Student: The target is the iron-binding zinc finger CDGSH type domain-containing protein: MSDEPLVEIKVRDDGPYKVTGPVRLIDADGAPYTLPEGSAIALCRCGQSATKPFCDASHRTAGFTSCERAERVE

The starting minibinder is: SNHSYPERIFKRIAKIVAKRNGLSENKKPSRKALKELARLAAKAFGFPEFSDKELDIGANEVLKAYKKYGKLSKKRIFTFIMQFLVVFYD

In silico complex, binder last:
Amino acid sequence: MSDEPLVEIKVRDDGPYKVTGPVRLIDADGAPYTLPEGSAIALCRCGQSATKPFCDASHRTAGFTSCERAERVE
Amino acid sequence: SNHSYPERIFKRIAKIVAKRNGLSENKKPSRKALKELARLAAKAFGFPEFSDKELDIGANEVLKAYKKYGKLSKKRIFTFIMQFLVVFYD
């Protein structure tokens, strides 16, 4: 439970999902993607990336807008 | 017709870098070429100008991947450069 690595996925305003922490990213057949070096990756949310599933900054040139917030409980 | 807008921009940038520094699948890219690619890509995609040290970080990430995998296609180099820019800028 609390002793497992925590993977954080941030839904950026007008941009990608930012995934921080250890992940294995696999395609529909279960084959792993080669991940970029570094502590985080960014996954396409806008649907326009030429390098899906990875973000290529197309959200910026396409004028993608999406400001999502989780439902507030309280 | 099978080229997206980002791929067209990337290809233009890679052509500029190749003329100045030599960038191809058949050759290990130099640090200088990778830094210039990252700098031009950042400008083309509207990121703030990165410092020389920041560009070194991005180039090193690509070079580490090259060392680990032995060879990187131009598309994979583009992917890793864009991943660096997007992740680093926040």

Tutor: All structures and effects on binding here are computed predictions, not measurements.

Student: The first trial changes the binder by Phe78→Leu. What happens?

Tutor: Phe78, in helix 4, rests against the target's Thr51 and Asp56. The change is predicted to leave binding about the same, so the start remains the working design. Leucine only grazes Thr51, and the binder's Lys75 loses its contacts with target Ala50 and Thr51. An aromatic ring seems dispensable here.

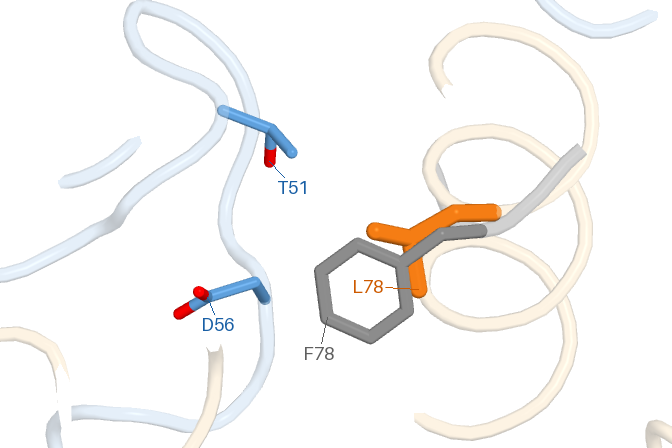
Phe78→Leu near target Thr51 and Asp56, with the old side chain in gray, the new one in orange and target residues in blue. Here and below, any dashes link polar atoms that lie close in one sampled model; the description keeps to bonds found in a majority of the models.

Student: What about Phe80→Met, in the same helix?

Tutor: Phe80 lies against the target's Leu35 and Pro36. Predicted binding hardly moves, and the change is not kept. Methionine makes no lasting target contact, while the binder's Val87 gains a backbone hydrogen bond to target Lys18 and touches Ala42. Either the ring contributes little or those gains offset its loss.

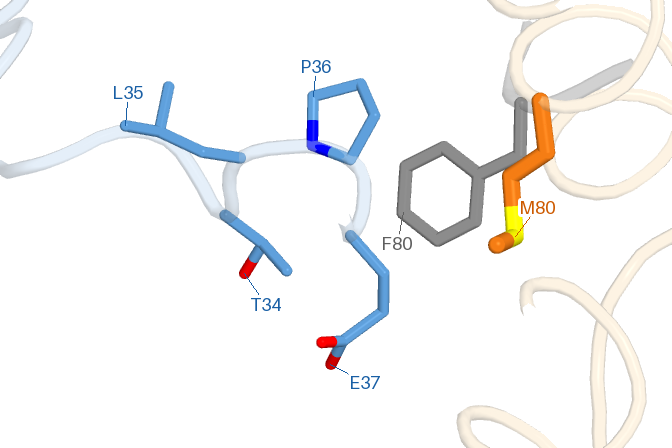
Phe80→Met beside target Thr34, Leu35, Pro36 and Glu37.

Student: How does Met82→Tyr fare?

Tutor: Met82, also in helix 4, touches the target's Asp56. Tyrosine is predicted to impair binding, so methionine stays. The complex can no longer be modelled reliably, which leaves the new contacts unknown. A rigid, bulky ring may not fit where a flexible chain does.

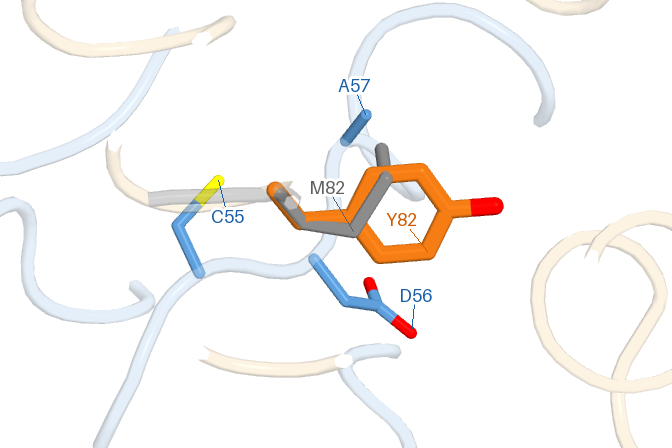
Met82→Tyr with target Cys55, Asp56 and Ala57.

Student: And Phe45→Trp, in helix 2?

Tutor: Phe45 contacts the target's Thr61, and its backbone hydrogen-bonds to Arg60. Binding is expected to be much the same, and phenylalanine is retained. Tryptophan meets target Ala57 instead of Thr61, and the binder's Tyr5 and Lys75 lose contacts. The backbone bond survives, which may be why the larger ring is tolerated.

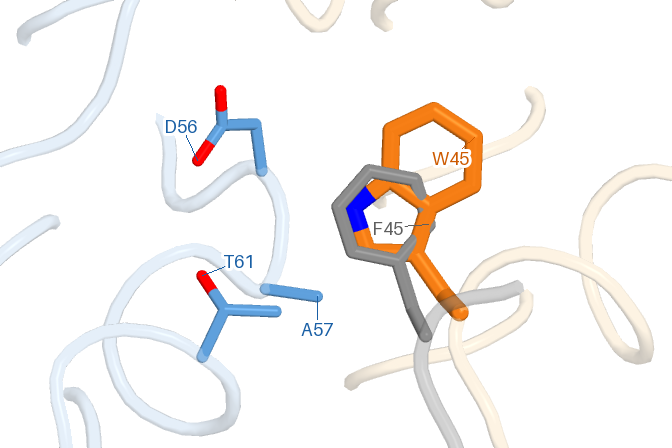
Phe45→Trp near target Asp56, Ala57 and Thr61.

Student: What does Arg76→Ser do?

Tutor: Arg76, in helix 4, only brushes the target's Thr34. Shortening it has no clear predicted effect, so the working design stands. Serine has no persistent contact with the target, and minor contacts shift elsewhere. There is probably little to lose at this position.

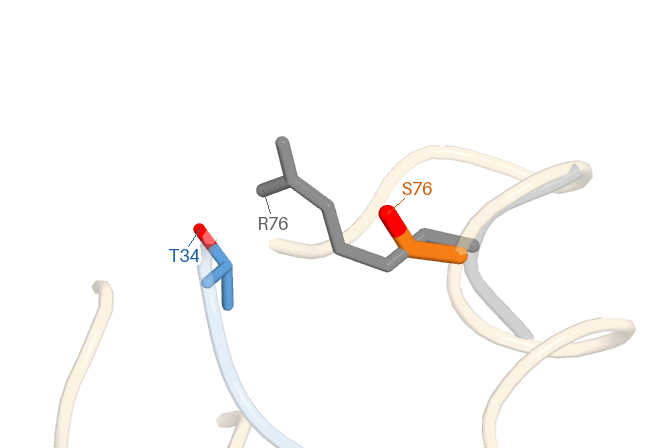
Arg76→Ser next to target Thr34.

Student: What comes of Lys64→Tyr + Val86→Gln + Val87→Tyr?

Tutor: Lys64, in helix 3, touches the target's Glu37. In helix 4, Val86 nestles among target Pro16, Ala42, Cys55 and Ala57, with its backbone bonded to Arg12, and Val87 lies against target Ala40 and Ile41. The combination is predicted to diminish binding greatly and is dropped. No dependable arrangement of the complex emerges. Larger, more polar side chains could disrupt the close fit of the valines, but no single change can be blamed.

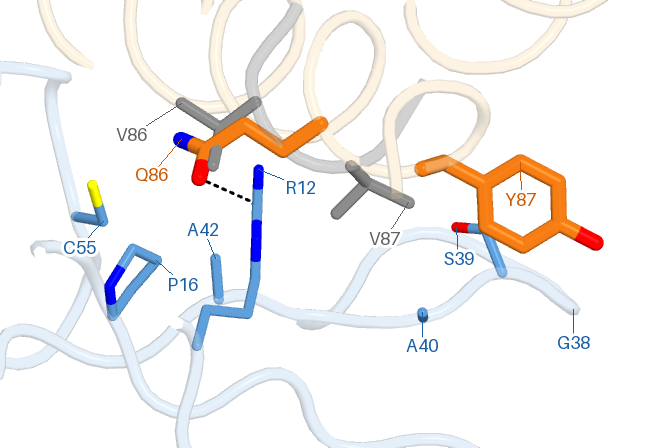
Val86→Gln + Val87→Tyr among target Arg12, Pro16, Ala40, Ala42 and Cys55.

Student: How about Phe80→Gln?

Tutor: This again replaces the ring lying against the target's Leu35 and Pro36. It is predicted to boost binding greatly, and it enters the working design. Glutamine touches target Pro36 and Glu37 and hydrogen-bonds to the backbone of Glu37. Elsewhere, the binder's Lys64 gains a salt bridge with that glutamate, its Glu61 reaches target Gly38, and its Val86 trades target Ala42 for His59.

Methionine is similarly long and flexible but brings no gain, so the amide is the likely reason. Loops often leave backbone groups exposed, and a polar side chain can pair with them as a nonpolar one cannot.

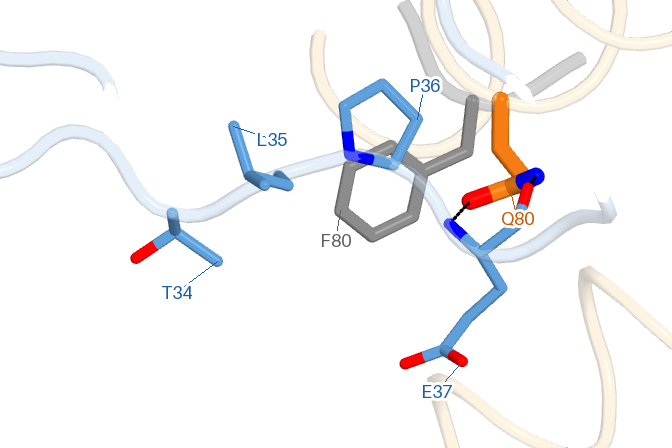
Phe80→Gln beside target Thr34, Leu35, Pro36 and Glu37.

Student: With Gln80 in place, what does Met82→Ile do?

Tutor: Met82 still leans on the target's Asp56. Isoleucine is predicted to diminish binding and is left out. It keeps that contact, but the binder's Val86 loses target Ala57, and its Asp90 loses a salt bridge with target Arg60. Since tyrosine also fares poorly, the site may prefer a slender, unbranched chain.

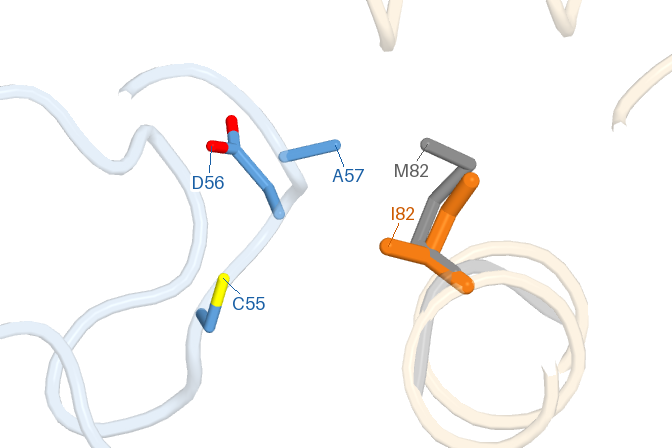
Met82→Ile with target Cys55, Asp56 and Ala57.

Student: And Lys64→Arg?

Tutor: Lys64 now forms a salt bridge with the target's Glu37. Predicted binding holds level, so the change is not adopted. Arginine makes the same bridge, suggesting that either positive side chain serves. The binder's Asp90 also exchanges its bonds to target Arg12 and Arg60 for a salt bridge with Lys10, at no apparent net cost.

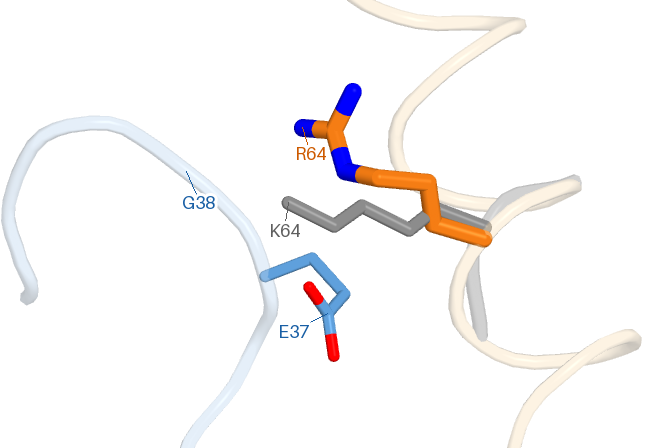
Lys64→Arg near target Glu37 and Gly38.

Student: What about Glu61→Asn + Lys64→Arg + Thr79→Ile?

Tutor: In helix 3, Glu61 touches the target's Glu37 and Gly38, and Lys64 pairs with Glu37. Thr79, in helix 4, contacts target Phe54. Together the changes make little predicted difference, and none is carried forward. Asparagine touches only Glu37, arginine preserves the bridge, and isoleucine spreads over target Pro36, Thr51 and Phe54. The binder's Lys75 loses its hydrogen bond to target Ala50, so gains and losses may cancel.

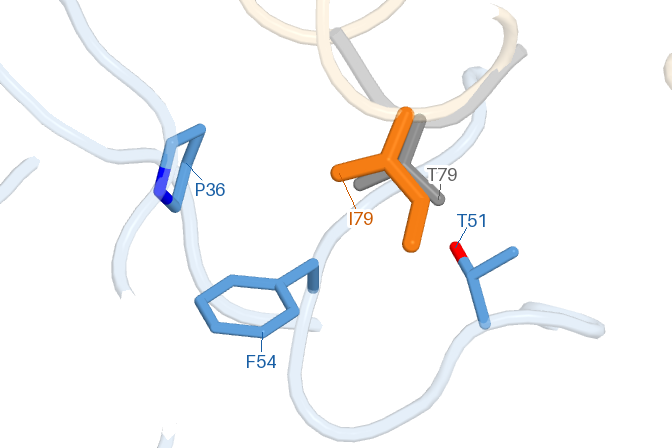
Thr79→Ile with target Pro36, Thr51 and Phe54.

Student: What happens with Gln83→Met?

Tutor: Gln83, in helix 4, sits among the target's Pro36, Ala42 and Phe54 and hydrogen-bonds to the backbones of Ala42 and Cys55. The swap is predicted to impair binding, so glutamine remains. Methionine keeps the packing and adds target Ile41, but cannot make those bonds. Extra nonpolar contact apparently does not compensate for leaving the target's backbone without its partner.

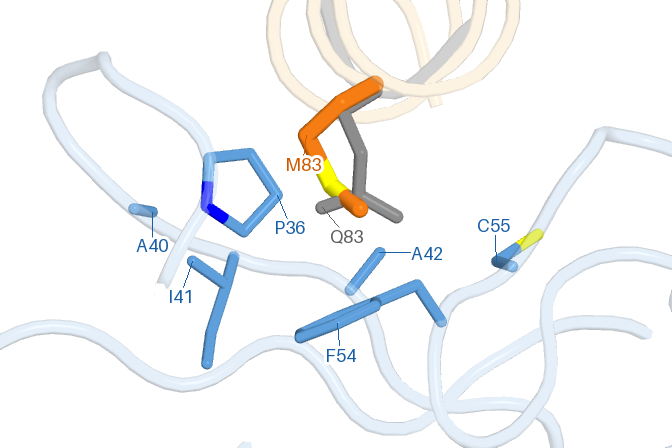
Gln83→Met among target Pro36, Ile41, Ala42, Phe54 and Cys55.

Student: How does Lys64→Arg + Thr79→Arg + Phe88→Asn turn out?

Tutor: Lys64 pairs with the target's Glu37, Thr79 touches target Phe54, and Phe88, in helix 4, has no consistent target contact. This set is predicted to improve binding, and all three changes join the working design. Arg64 keeps the salt bridge. Arg79 stretches along target Pro36, Thr51 and Phe54 and hydrogen-bonds to the backbone of Thr34, while Asn88 skims target Ser39. The binder's Glu7 also meets target Ala50, and the backbone of its Val87 bonds to target Lys18.

Arg79 is a plausible contributor, with a long stem for packing and a polar tip for bonding. Lys64→Arg is neutral alone, but neither of the other changes is tested separately, so the credit belongs to the set.

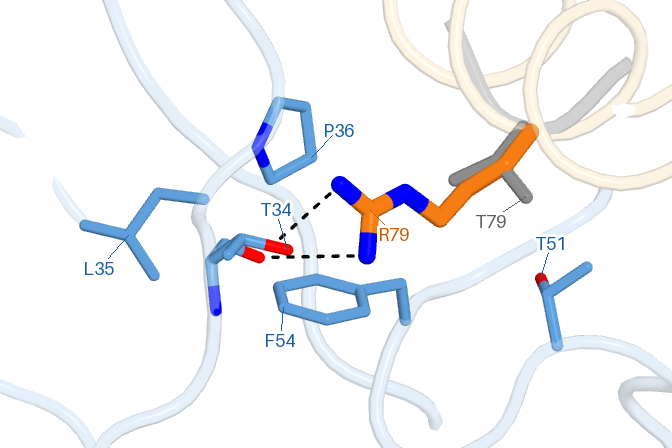
Thr79→Arg with target Thr34, Pro36, Thr51 and Phe54.

Student: What does Gly46→Gln do?

Tutor: Gly46, in a binder loop, hydrogen-bonds through its backbone to the target's Arg60. Binding is predicted to be essentially unaffected, and glycine stays. Glutamine makes the same bond, which needs no particular side chain, and seems to add nothing.

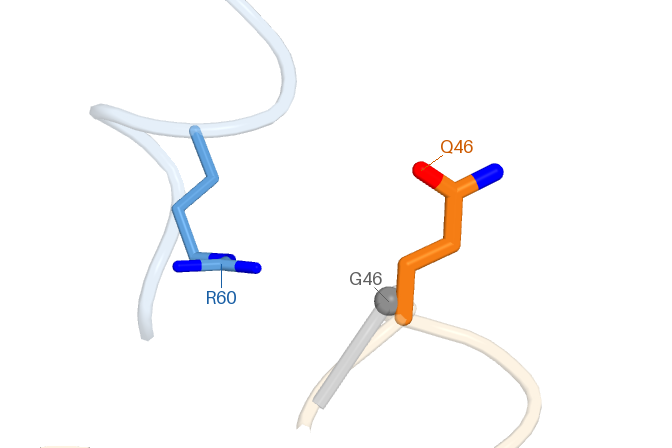
Gly46→Gln next to target Arg60.

Student: And Phe78→Asp?

Tutor: Phe78 still rests against the target's Thr51 and Asp56. Aspartate is predicted to impair binding severely and is rejected. It makes no stable target contact. The binder's N-terminal contacts shift too: Ser4 loses target Ala50 and Asp56, and Pro6 moves from target Ser58 to Asp56.

Leucine is tolerated here in the starting design, so losing the ring is unlikely to be the whole cause. More probably, a negative charge is repelled by Asp56 and is costly to shield from water.

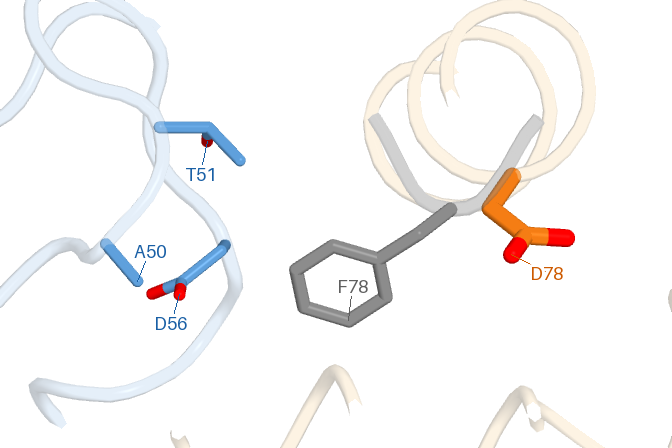
Phe78→Asp near target Ala50, Thr51 and Asp56.

Student: What about Lys68→Arg?

Tutor: Lys68, in helix 3, also forms a salt bridge with the target's Glu37. The prediction shows no real change in binding, so lysine is kept. Arginine maintains the bridge, and as at position 64, the shape of the positive group seems to matter little.

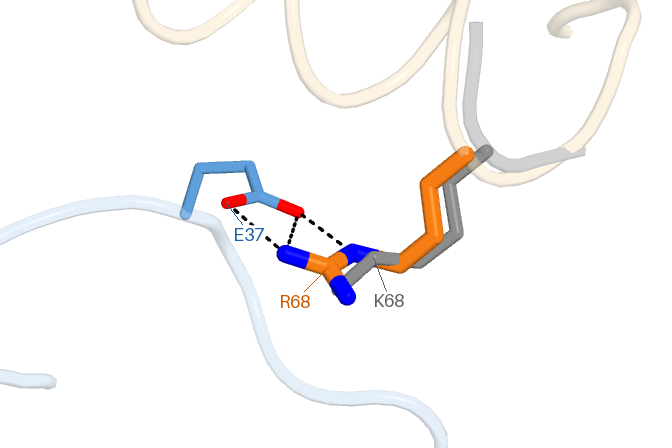
Lys68→Arg beside target Glu37.

Student: How does Glu7→Tyr fare?

Tutor: Glu7, in helix 1, touches the target's Ala50. Tyrosine is predicted to boost binding and becomes part of the working design. It makes only glancing contact with Ala50, and nothing is gained elsewhere, so the contacts do not explain the result.

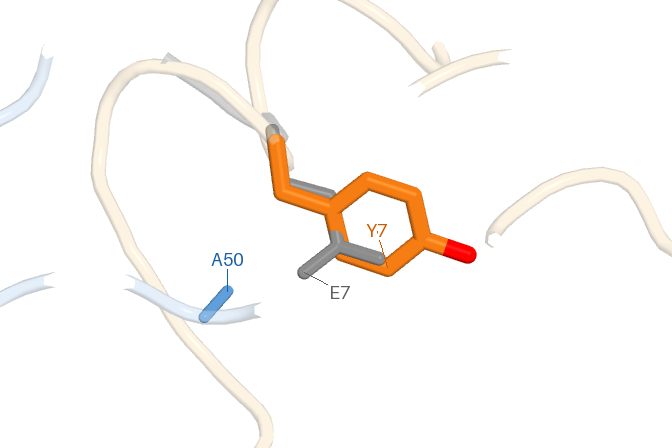
Glu7→Tyr next to target Ala50.

Student: What comes of Asn2→Tyr + Ala65→Glu + Asp90→Tyr?

Tutor: Asn2, near the binder's N-terminus, brushes the target's Ala50, and Ala65, in helix 3, grazes target Glu37. Asp90, at the C-terminus, hydrogen-bonds to target His59, forms a salt bridge with Arg60 and bonds through its backbone to Arg12. The trio is predicted to diminish binding sharply and is discarded.

The new contacts are all faint: Tyr2 with target Gln48, Glu65 with target Leu35 and Glu37, and Tyr90 with target Arg12. Losing the polar network around Asp90 and placing an acid beside Glu37 could both hurt, but this trial cannot separate the changes.

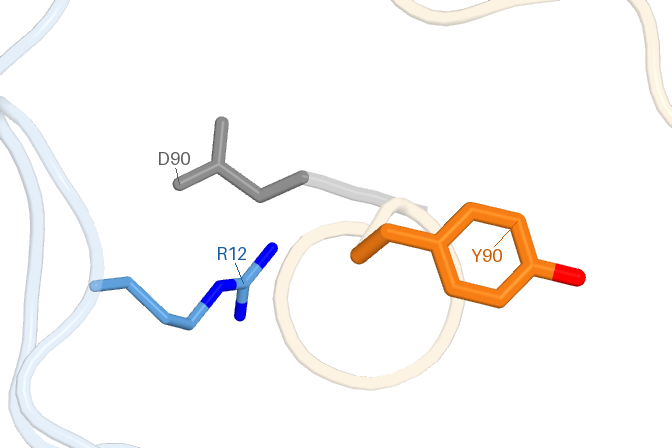
Asp90→Tyr near target Arg12, with the old binder overlaid on the new pose.

Student: Which design is best overall?

Tutor: It carries Glu7→Tyr + Lys64→Arg + Thr79→Arg + Phe80→Gln + Phe88→Asn. Together these are predicted to improve binding greatly over the start, and the interface is modelled with confidence.

Its sequence is: SNHSYPYRIFKRIAKIVAKRNGLSENKKPSRKALKELARLAAKAFGFPEFSDKELDIGANEVLRAYKKYGKLSKKRIFRQIMQFLVVNYD

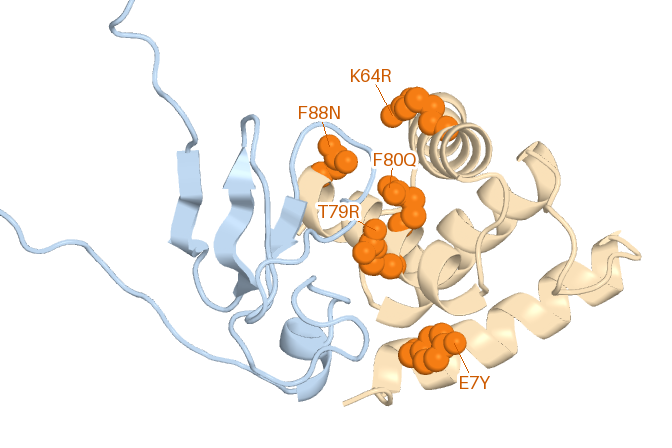
The whole final complex, with the target in pale blue, the binder in pale orange and the side chains that differ from the start as orange spheres.

Student: So what does this target want from a binder?

Tutor: The predictions favor a helix 4 whose polar side chains reach the target's backbone. Gln80 bonds to target Glu37 and Gln83 to target Ala42 and Cys55, and methionine matches glutamine at neither position. Arg79 follows the same pattern with target Thr34, though its support comes from a combined trial.

Around these, the favored binder has a hydrophobic residue at 78, a flexible methionine at 82 and compact valines at 86 and 87, although the valines are only tested within a group. Lysine or arginine at 64 and 68 complements target Glu37. Asp90 engages the target's Arg12, His59 and Arg60, and the binder's backbone at 45 and 46 also holds Arg60. Tyrosine is favored over glutamate at 7, for reasons that remain unclear.

The predictions argue against aspartate at 78 and against ringed or branched side chains at 82. Less certainly, they also disfavor enlarging the valines, adding an acid beside target Glu37 or giving up the binder's Asp90.